Mutating a minibinder against an NlpC/P60 domain

The target, an NlpC/P60 domain-containing protein from the Terrabacteria group: MASRSSYRLDELFQRTVQPLLGVPYRWGGASPSGFDCSGFTQYVYKKFDVSLPRTASQQFEKGTKVSTSSMQPGDLVFFDTGGGSISHVGIYMGAGKMAHAASGQGSVKINSIDWYLNHYRVVGVKRYL

The starting binder, 81 residues long: MEEFVTRLRNAKSLQEQTEIENEVLAAKRAGHFTAADVRRLVAEFIVAGDRLIEAEKDSVSPDMIAEFKGEFKIFLPALQQ

A model of the two together, with the target as the first chain:
């Protein structure tokens, strides 16, 4: 079976995410009119025929556990941003980048993941593809 | 400034609050607010968030409330930068 390598997934996720950059952050949103963090991941994965659950906590309960040192493009990274429970999720894009919808960003953006890894508790990483 | 405060005090949903958050961040980055304006806006957002969480807690899942609270902890430092 031909391996799905990280460079191929990199390209697939980049193409899927590119038209969503700049879509406003909107709590409760799961469409291109506005996304929250878990609504964004849900929408992106729908393009790959994978139905993610609605909330970040539910998304963390499924998928295959992956260590942060073994992340590949497409992996979901889950954070506790200070409230004691999972409150944020993004898509690792490879090359130290994460695509996500965050309130402090105002919209969907691709940011360096290192800042998030160093400032918030990483609850874990999950793989769905 | 007073327009944002009025809209926030009259907001009817957490979704509407996050829309106002986006506009306030954009205005802050455009240089529209003094340090005192920012301190007042922070206080107003906290009060509105608490009110709206209470209003919506029985109609949305605890997971969704937790996500709002966690994202708010990202939003506030971004406003204060």
């Amino acid at each position: 079976m031909a391996s799905r390598s990280s460079y191929r997934l990199d390209e697939l996720f980049q193409r899927t995410v590119q038209p969503l950059l700049g879509v406003p952050y909107r709590w409760g949103g799961a469409s291109p009119s506005g996304f929250d963090c878990s609504g964004f991941t849900q929408y992106v994965y729908k393009k790959f025929d994978v139905s993610l659950p609605r909330t970040a906590s539910q998304q963390f309960e499924k998928g295959t556990k992956v260590s942060t040192s073994s992340m590949q493009p497409g992996d979901l990274v889950f954070f506790d941003t200070g409230g004691g429970s999972i409150s944020h999720v993004g898509i690792y894009m490879g090359a130290g980048k994460m695509a996500h919808a965050a309130s402090g960003q105002g919209s969907v953006k691709i940011n360096s993941i290192d800042w998030y890894l160093n400032h918030y508790r990483v609850v874990g990483v999950k793989r769905y593809l | 400034m007073e327009e944002f405060v009025t809209r926030l005090r009259n907001a009817k949903s957490l979704q509407e609050q996050t829309e106002i958050e986006n506009e306030v961040l954009a205005a802050k980055r455009a240089g529209h607010f003094t340090a005192a304006d920012v301190r007042r806006l922070v206080a107003e957002f906290i009060v509105a968030g608490d009110r709206l969480i209470e209003a919506e807690k029985d109609s949305v899942s605890p997971d969704m409330i937790a996500e709002f609270k966690g994202e708010f902890k990202i939003f506030l430092p971004a406003l204060q930068q």

The site includes the target's loop around Y25, R26 and W27, the region of D36 and S38, the stretch from R54 to Q58, the strand carrying S87 and H88, and residues near S103 and W115. The binder faces it mainly with its second and fourth helices. Each round mutates the parent sequence, meaning the best design so far, and is compared with it. All structures and outcomes here are computed, with the predicted interface as the basis for judgment, and none is measured.

1. What does E19D/E67L do to the starting binder? The predicted effect is negative. The binder's D19 keeps the salt bridge to target R26. In the fourth helix, however, E67 hydrogen bonds to the target's S38 and A56 backbone, whereas leucine only rests against target D36 and C37. Losing those bonds probably outweighs removing a negative charge from beside D36.

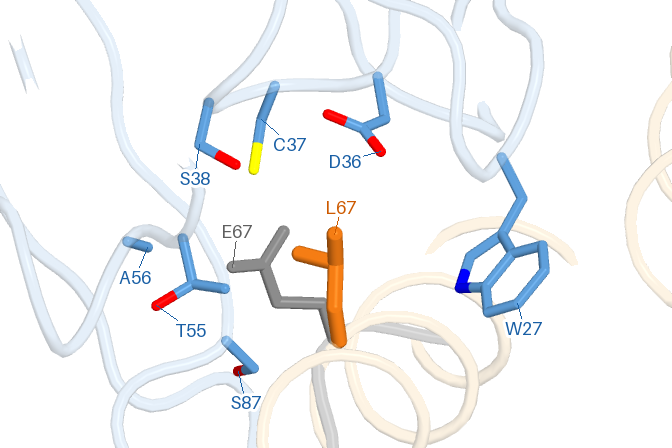
E67L near target D36, C37, S38 and A56, with the old side chain gray, the new one orange and target residues blue. Throughout, dashed lines are the polar contacts of just the one model drawn; only those that persist from model to model count as bonds in the text.

2. How does R29E/D63Y compare with the parent sequence? It is predicted to impair binding. The binder's R29 hydrogen bonds to the target's G104 backbone, while E29 finds no lasting partner. Tyrosine at 63 lies against target T55 and S57 but gives up aspartate's hydrogen bond to T55. The salt bridge from binder E19 also disappears, so several losses could contribute.

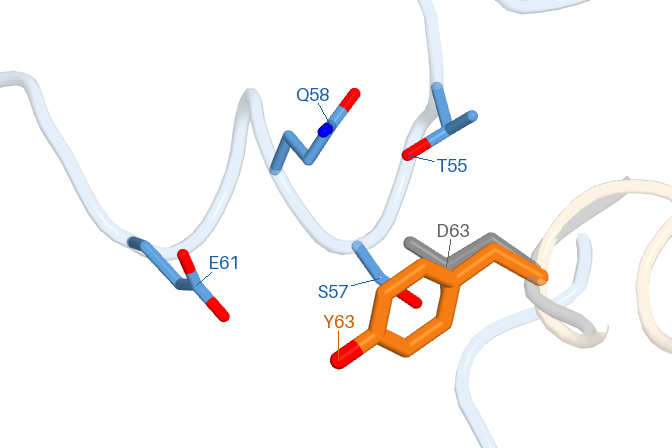
D63Y beside target T55, S57 and Q58.

3. What follows from I65F/E71V? A large predicted loss. The binder's E71 sits against target Y25 and H88 and hydrogen bonds to H88 and the S103 backbone. Valine, short and nonpolar, touches only S103, and binder E21 loses its own bond to that serine. The new F65 merely grazes target W27, which seems poor compensation.

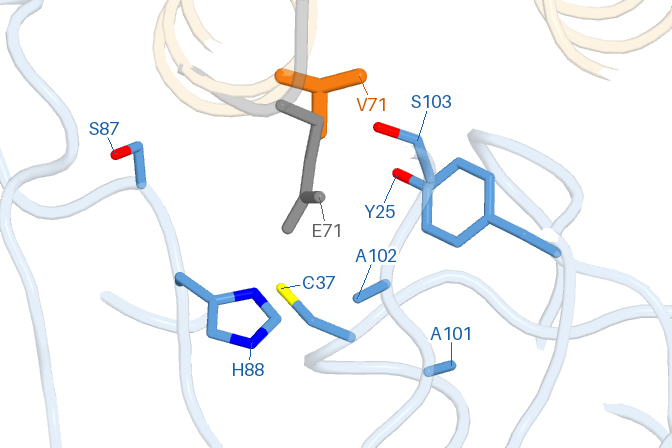
E71V among target Y25, H88 and S103.

4. Does E56M/E67V help or hurt? Predicted affinity falls. Methionine at binder position 56 settles against target W27, which the glutamate only brushed. Valine at 67 keeps contact with target S87 but cannot hydrogen bond to S38 or A56, and binder Q15 loses its bond to the W27 backbone. The added nonpolar contact apparently does not cover these losses.

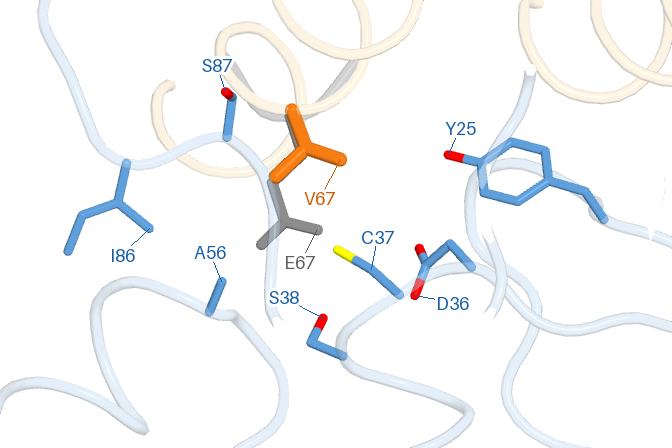
E67V near target S38, A56 and S87.

5. How does the binder fare with V47A/M64R? It is less likely to bind, by the model. Binder position 47 has no persistent target contact in either form. M64 lies against target W27, R54 and T55. Arginine keeps the W27 and T55 contacts and adds a salt bridge to target D36, but it brings positive charge close to R54, and binder D63 loses its bond to T55. An uncharged side chain may suit this mixed-charge spot better, though V47A could also affect the fold.

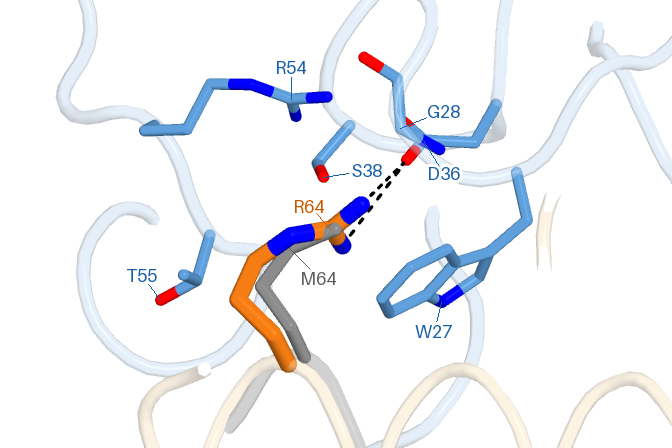
M64R among target W27, D36, R54 and T55.

6. What happens with R29F/V60A? Predicted binding is about unchanged. Phenylalanine drops the bond from binder R29 to the target's G104 backbone, and alanine, in a binder loop, still touches target W27 as valine did. The R29 bond therefore looks dispensable, which points toward D63Y in round 2, although glutamate at 29 might carry its own cost. The parent sequence stays.

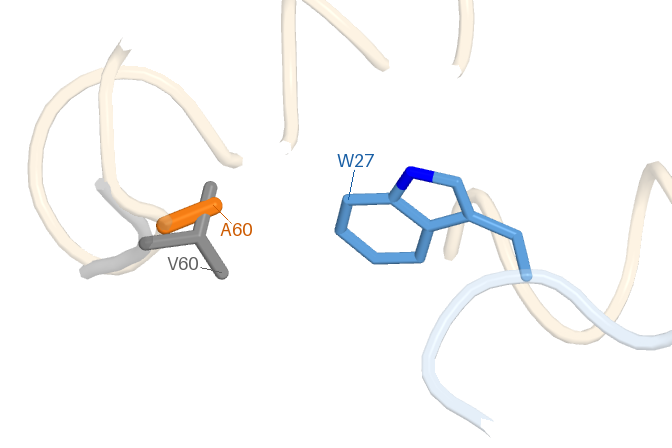
V60A beside target W27.

7. Where does V60I/E71K leave the design? It brings a predicted loss. Isoleucine preserves the contact with target W27. Lysine reaches target Y25 and S103 but makes neither the H88 nor the S103 hydrogen bond of the glutamate it replaces. Binder Q15, T18 and E21 lose hydrogen bonds too, suggesting that a change at 71 can unsettle the second helix.

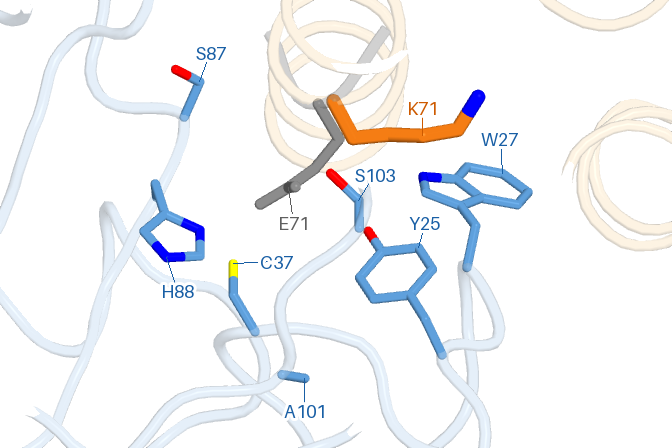
E71K near target Y25, H88 and S103.

8. What comes of the conservative pair E19Q/E67D? Predicted affinity falls sharply. Neutral glutamine gives up the salt bridge to target R26. Aspartate keeps the charge at binder position 67 but is a carbon shorter, and it only skims target S38, A56 and their neighbours without hydrogen bonding. Reach seems to matter as well as charge, though the mutations share the blame.

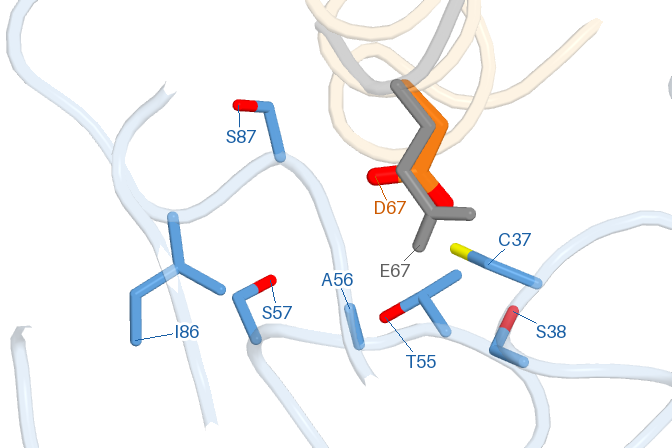
E67D near target S38, T55, A56 and S87.

9. What is the result of E56K/E67Y? The predicted effect is strongly negative. The binder cannot be placed reliably on the target, so no new contacts can be read. Binder E56 had only a marginal contact with target W27, making the bulky ring in place of the hydrogen-bonding E67 the likelier cause.

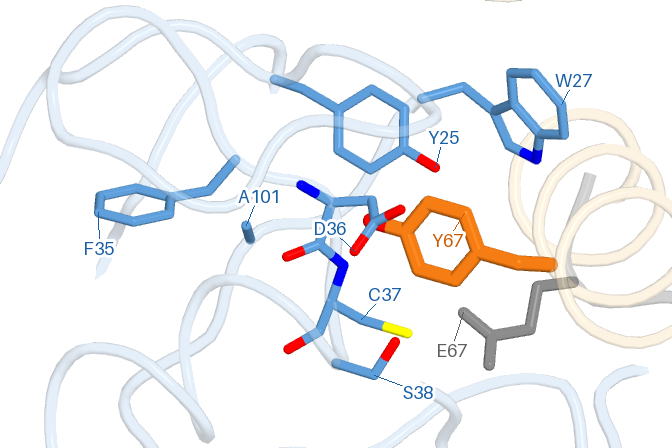
E67Y laid onto the parent's pose, near target Y25, W27, D36 and S38.

10. How does E67V perform in the pair L14Q/E67V? There is a large predicted loss. As in round 4, valine touches target S87 without glutamate's hydrogen bonds, and binder Q15 loses its backbone partner. Glutamine at 14 still meets target W27, yet the drop is steeper this time. Either leucine suits that aromatic ring better, or E56M softened the earlier loss.

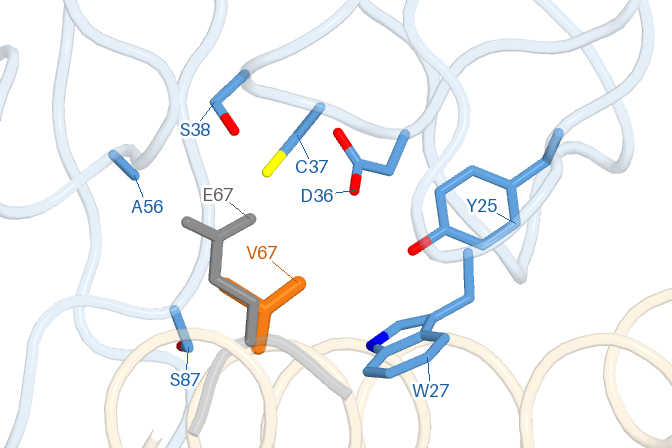
E67V with target D36, S38, A56 and S87.

11. Is D63L/F68Y a gain or a loss? It is predicted to impair binding. The binder's Y68 lies against target W27 just as phenylalanine did. L63 contacts target T55 and Q58 but cannot hydrogen bond to T55. That bond is also missing in round 2, so it plausibly matters, although the added hydroxyl at 68 is not tested alone.

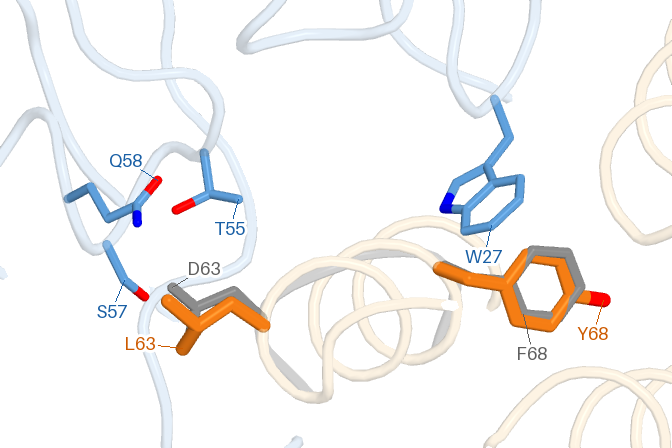
D63L and F68Y near target W27, T55 and Q58.

12. What does the model make of A66F/E71D? The binder is far less likely to bind, by the model, and its position on the target becomes uncertain. Aspartate may be too short to bridge target H88 and S103 as E71 does. Phenylalanine might also crowd target S85 and S87, which alanine only lightly contacts. Without a dependable structure, both ideas remain conjecture.

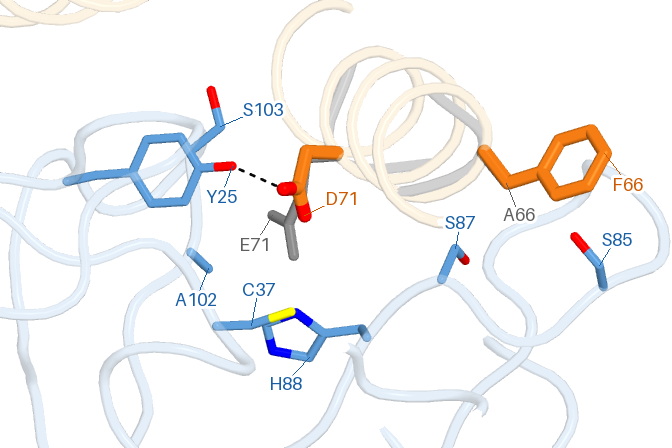
E71D and A66F near target S85, S87, H88 and S103.

13. What about changing both glutamates with E67H/E71P? Predicted affinity falls steeply, and no trustworthy binding arrangement emerges. The mutations remove the carboxylates that hydrogen bond to target S38, A56, H88 and S103. Proline also lacks the backbone NH that a helix needs, so it may distort the binder's fourth helix.

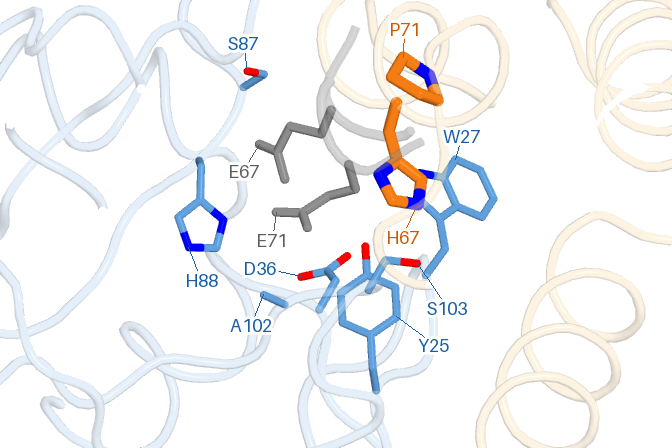
E71P and E67H laid onto the parent's pose, near target D36, S87, H88 and S103.

14. How does L14Y/E71N turn out? The predicted effect is strongly negative. Tyrosine maintains contact with target W27. Asparagine retains the Y25 contact and the S103 backbone bond on the target but loses H88, and binder Q15 lets go of the W27 backbone. If position 71 is responsible, bonding to S103 alone is not enough.

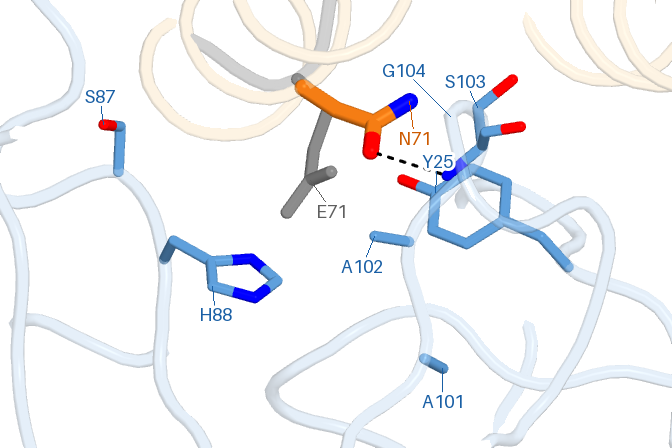
E71N among target Y25, H88 and S103.

15. What is the effect of A66N/P77F? It is predicted to improve binding. The binder's P77 has no stable target contact, whereas phenylalanine reaches target W115. N66, like alanine, only brushes target S85 and S87, and the gain comes despite the loss of binder E19's salt bridge. The new aromatic contact, perhaps with a more regular helix once proline is gone, is the likeliest explanation, though neither mutation is isolated. Both enter the parent sequence.

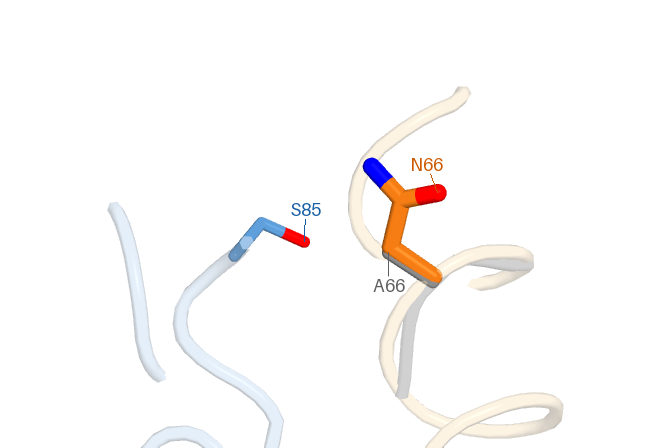
A66N beside target S85.

16. What does E21Q/V60T do to this new parent sequence? The predicted effect is essentially neutral. Glutamine loses the hydrogen bond from binder E21 to target S103, while threonine preserves the W27 contact. Binder E71 bonds more extensively to S103 and the E19 salt bridge returns, possibly offsetting the loss. Neither mutation is kept.

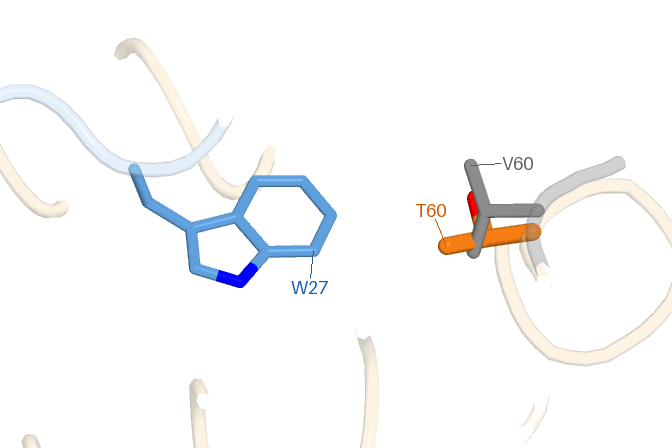
V60T beside target W27.

17. How do the shorter side chains of Q15D/L25A fare? Predicted affinity falls. The binder's Q15 lies along target R26 and hydrogen bonds to the W27 backbone, but aspartate hardly reaches either, despite a charge that complements R26. Alanine gives up the contact of binder L25 with target G104, and binder A78 loses that glycine too. Both second-helix positions may need their length.

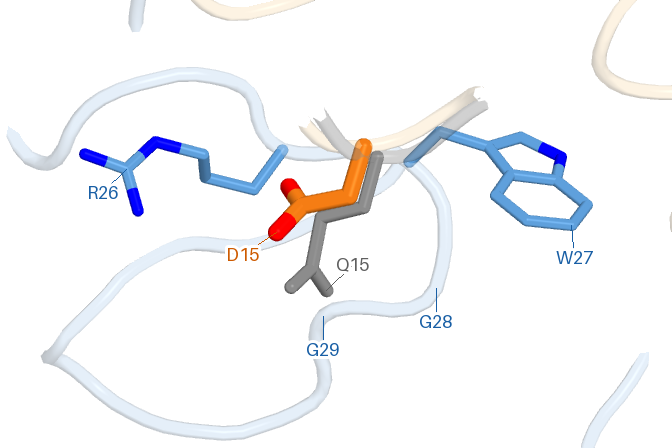
Q15D near target R26 and W27.

18. What does I74M/Q80R bring? A predicted gain. Methionine keeps isoleucine's contacts with target T81 and Y120 and extends to H88, while binder F75 now meets target S103. Position 80 stays clear of the target as either residue. The longer, flexible methionine probably fills this space better, although an indirect effect of arginine cannot be excluded. Both mutations are carried forward.

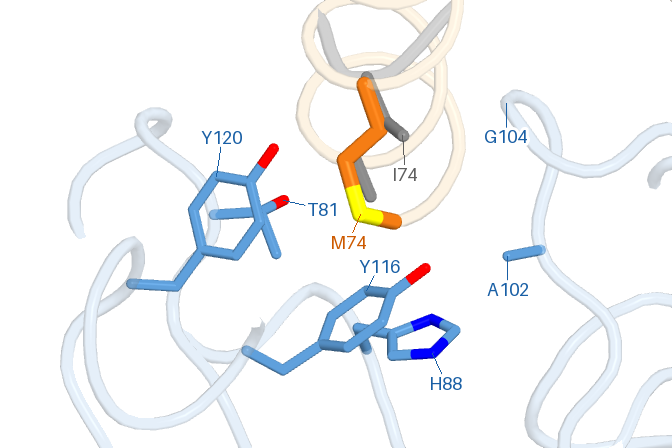
I74M among target T81, H88 and Y120.

The best design overall carries A66N/I74M/P77F/Q80R: MEEFVTRLRNAKSLQEQTEIENEVLAAKRAGHFTAADVRRLVAEFIVAGDRLIEAEKDSVSPDMINEFKGEFKMFLFALRQ

It is predicted to bind much better than the starting binder, and its interface is modelled with confidence. In this structure, binder N66 hydrogen bonds to target S85, and the salt bridge from binder E19 to target R26 is present.

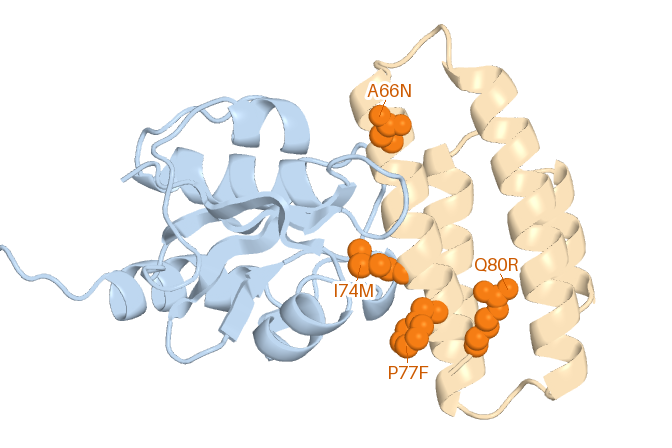
The final complex, with the target pale blue, the binder pale orange and side chains that differ from the start as orange spheres.

For this target, the predictions favor glutamate at binder positions 67 and 71, the first reaching target S38 and the A56 backbone, the second H88 and the S103 backbone. Every pair that replaces either gives a predicted loss, even when the replacement is aspartate. Around target W27, they favor keeping the binder's nonpolar L14, M64 and F68 and the backbone hydrogen bonds made by Q15 and T18. They also support retaining binder D63 against target T55 and binder L25 against target G104.

The predicted gains come with an aromatic ring at binder position 77 against target W115, asparagine at 66 by S85, and a flexible nonpolar chain at 74 among T81, H88 and Y120. Binder positions 21, 29 and 60 appear more forgiving. Since mutations come in pairs, each preference is an inference, but the predictions argue against shortening polar side chains that reach the target, trading their hydrogen bonds for nonpolar contact, or placing positive charge beside target R54.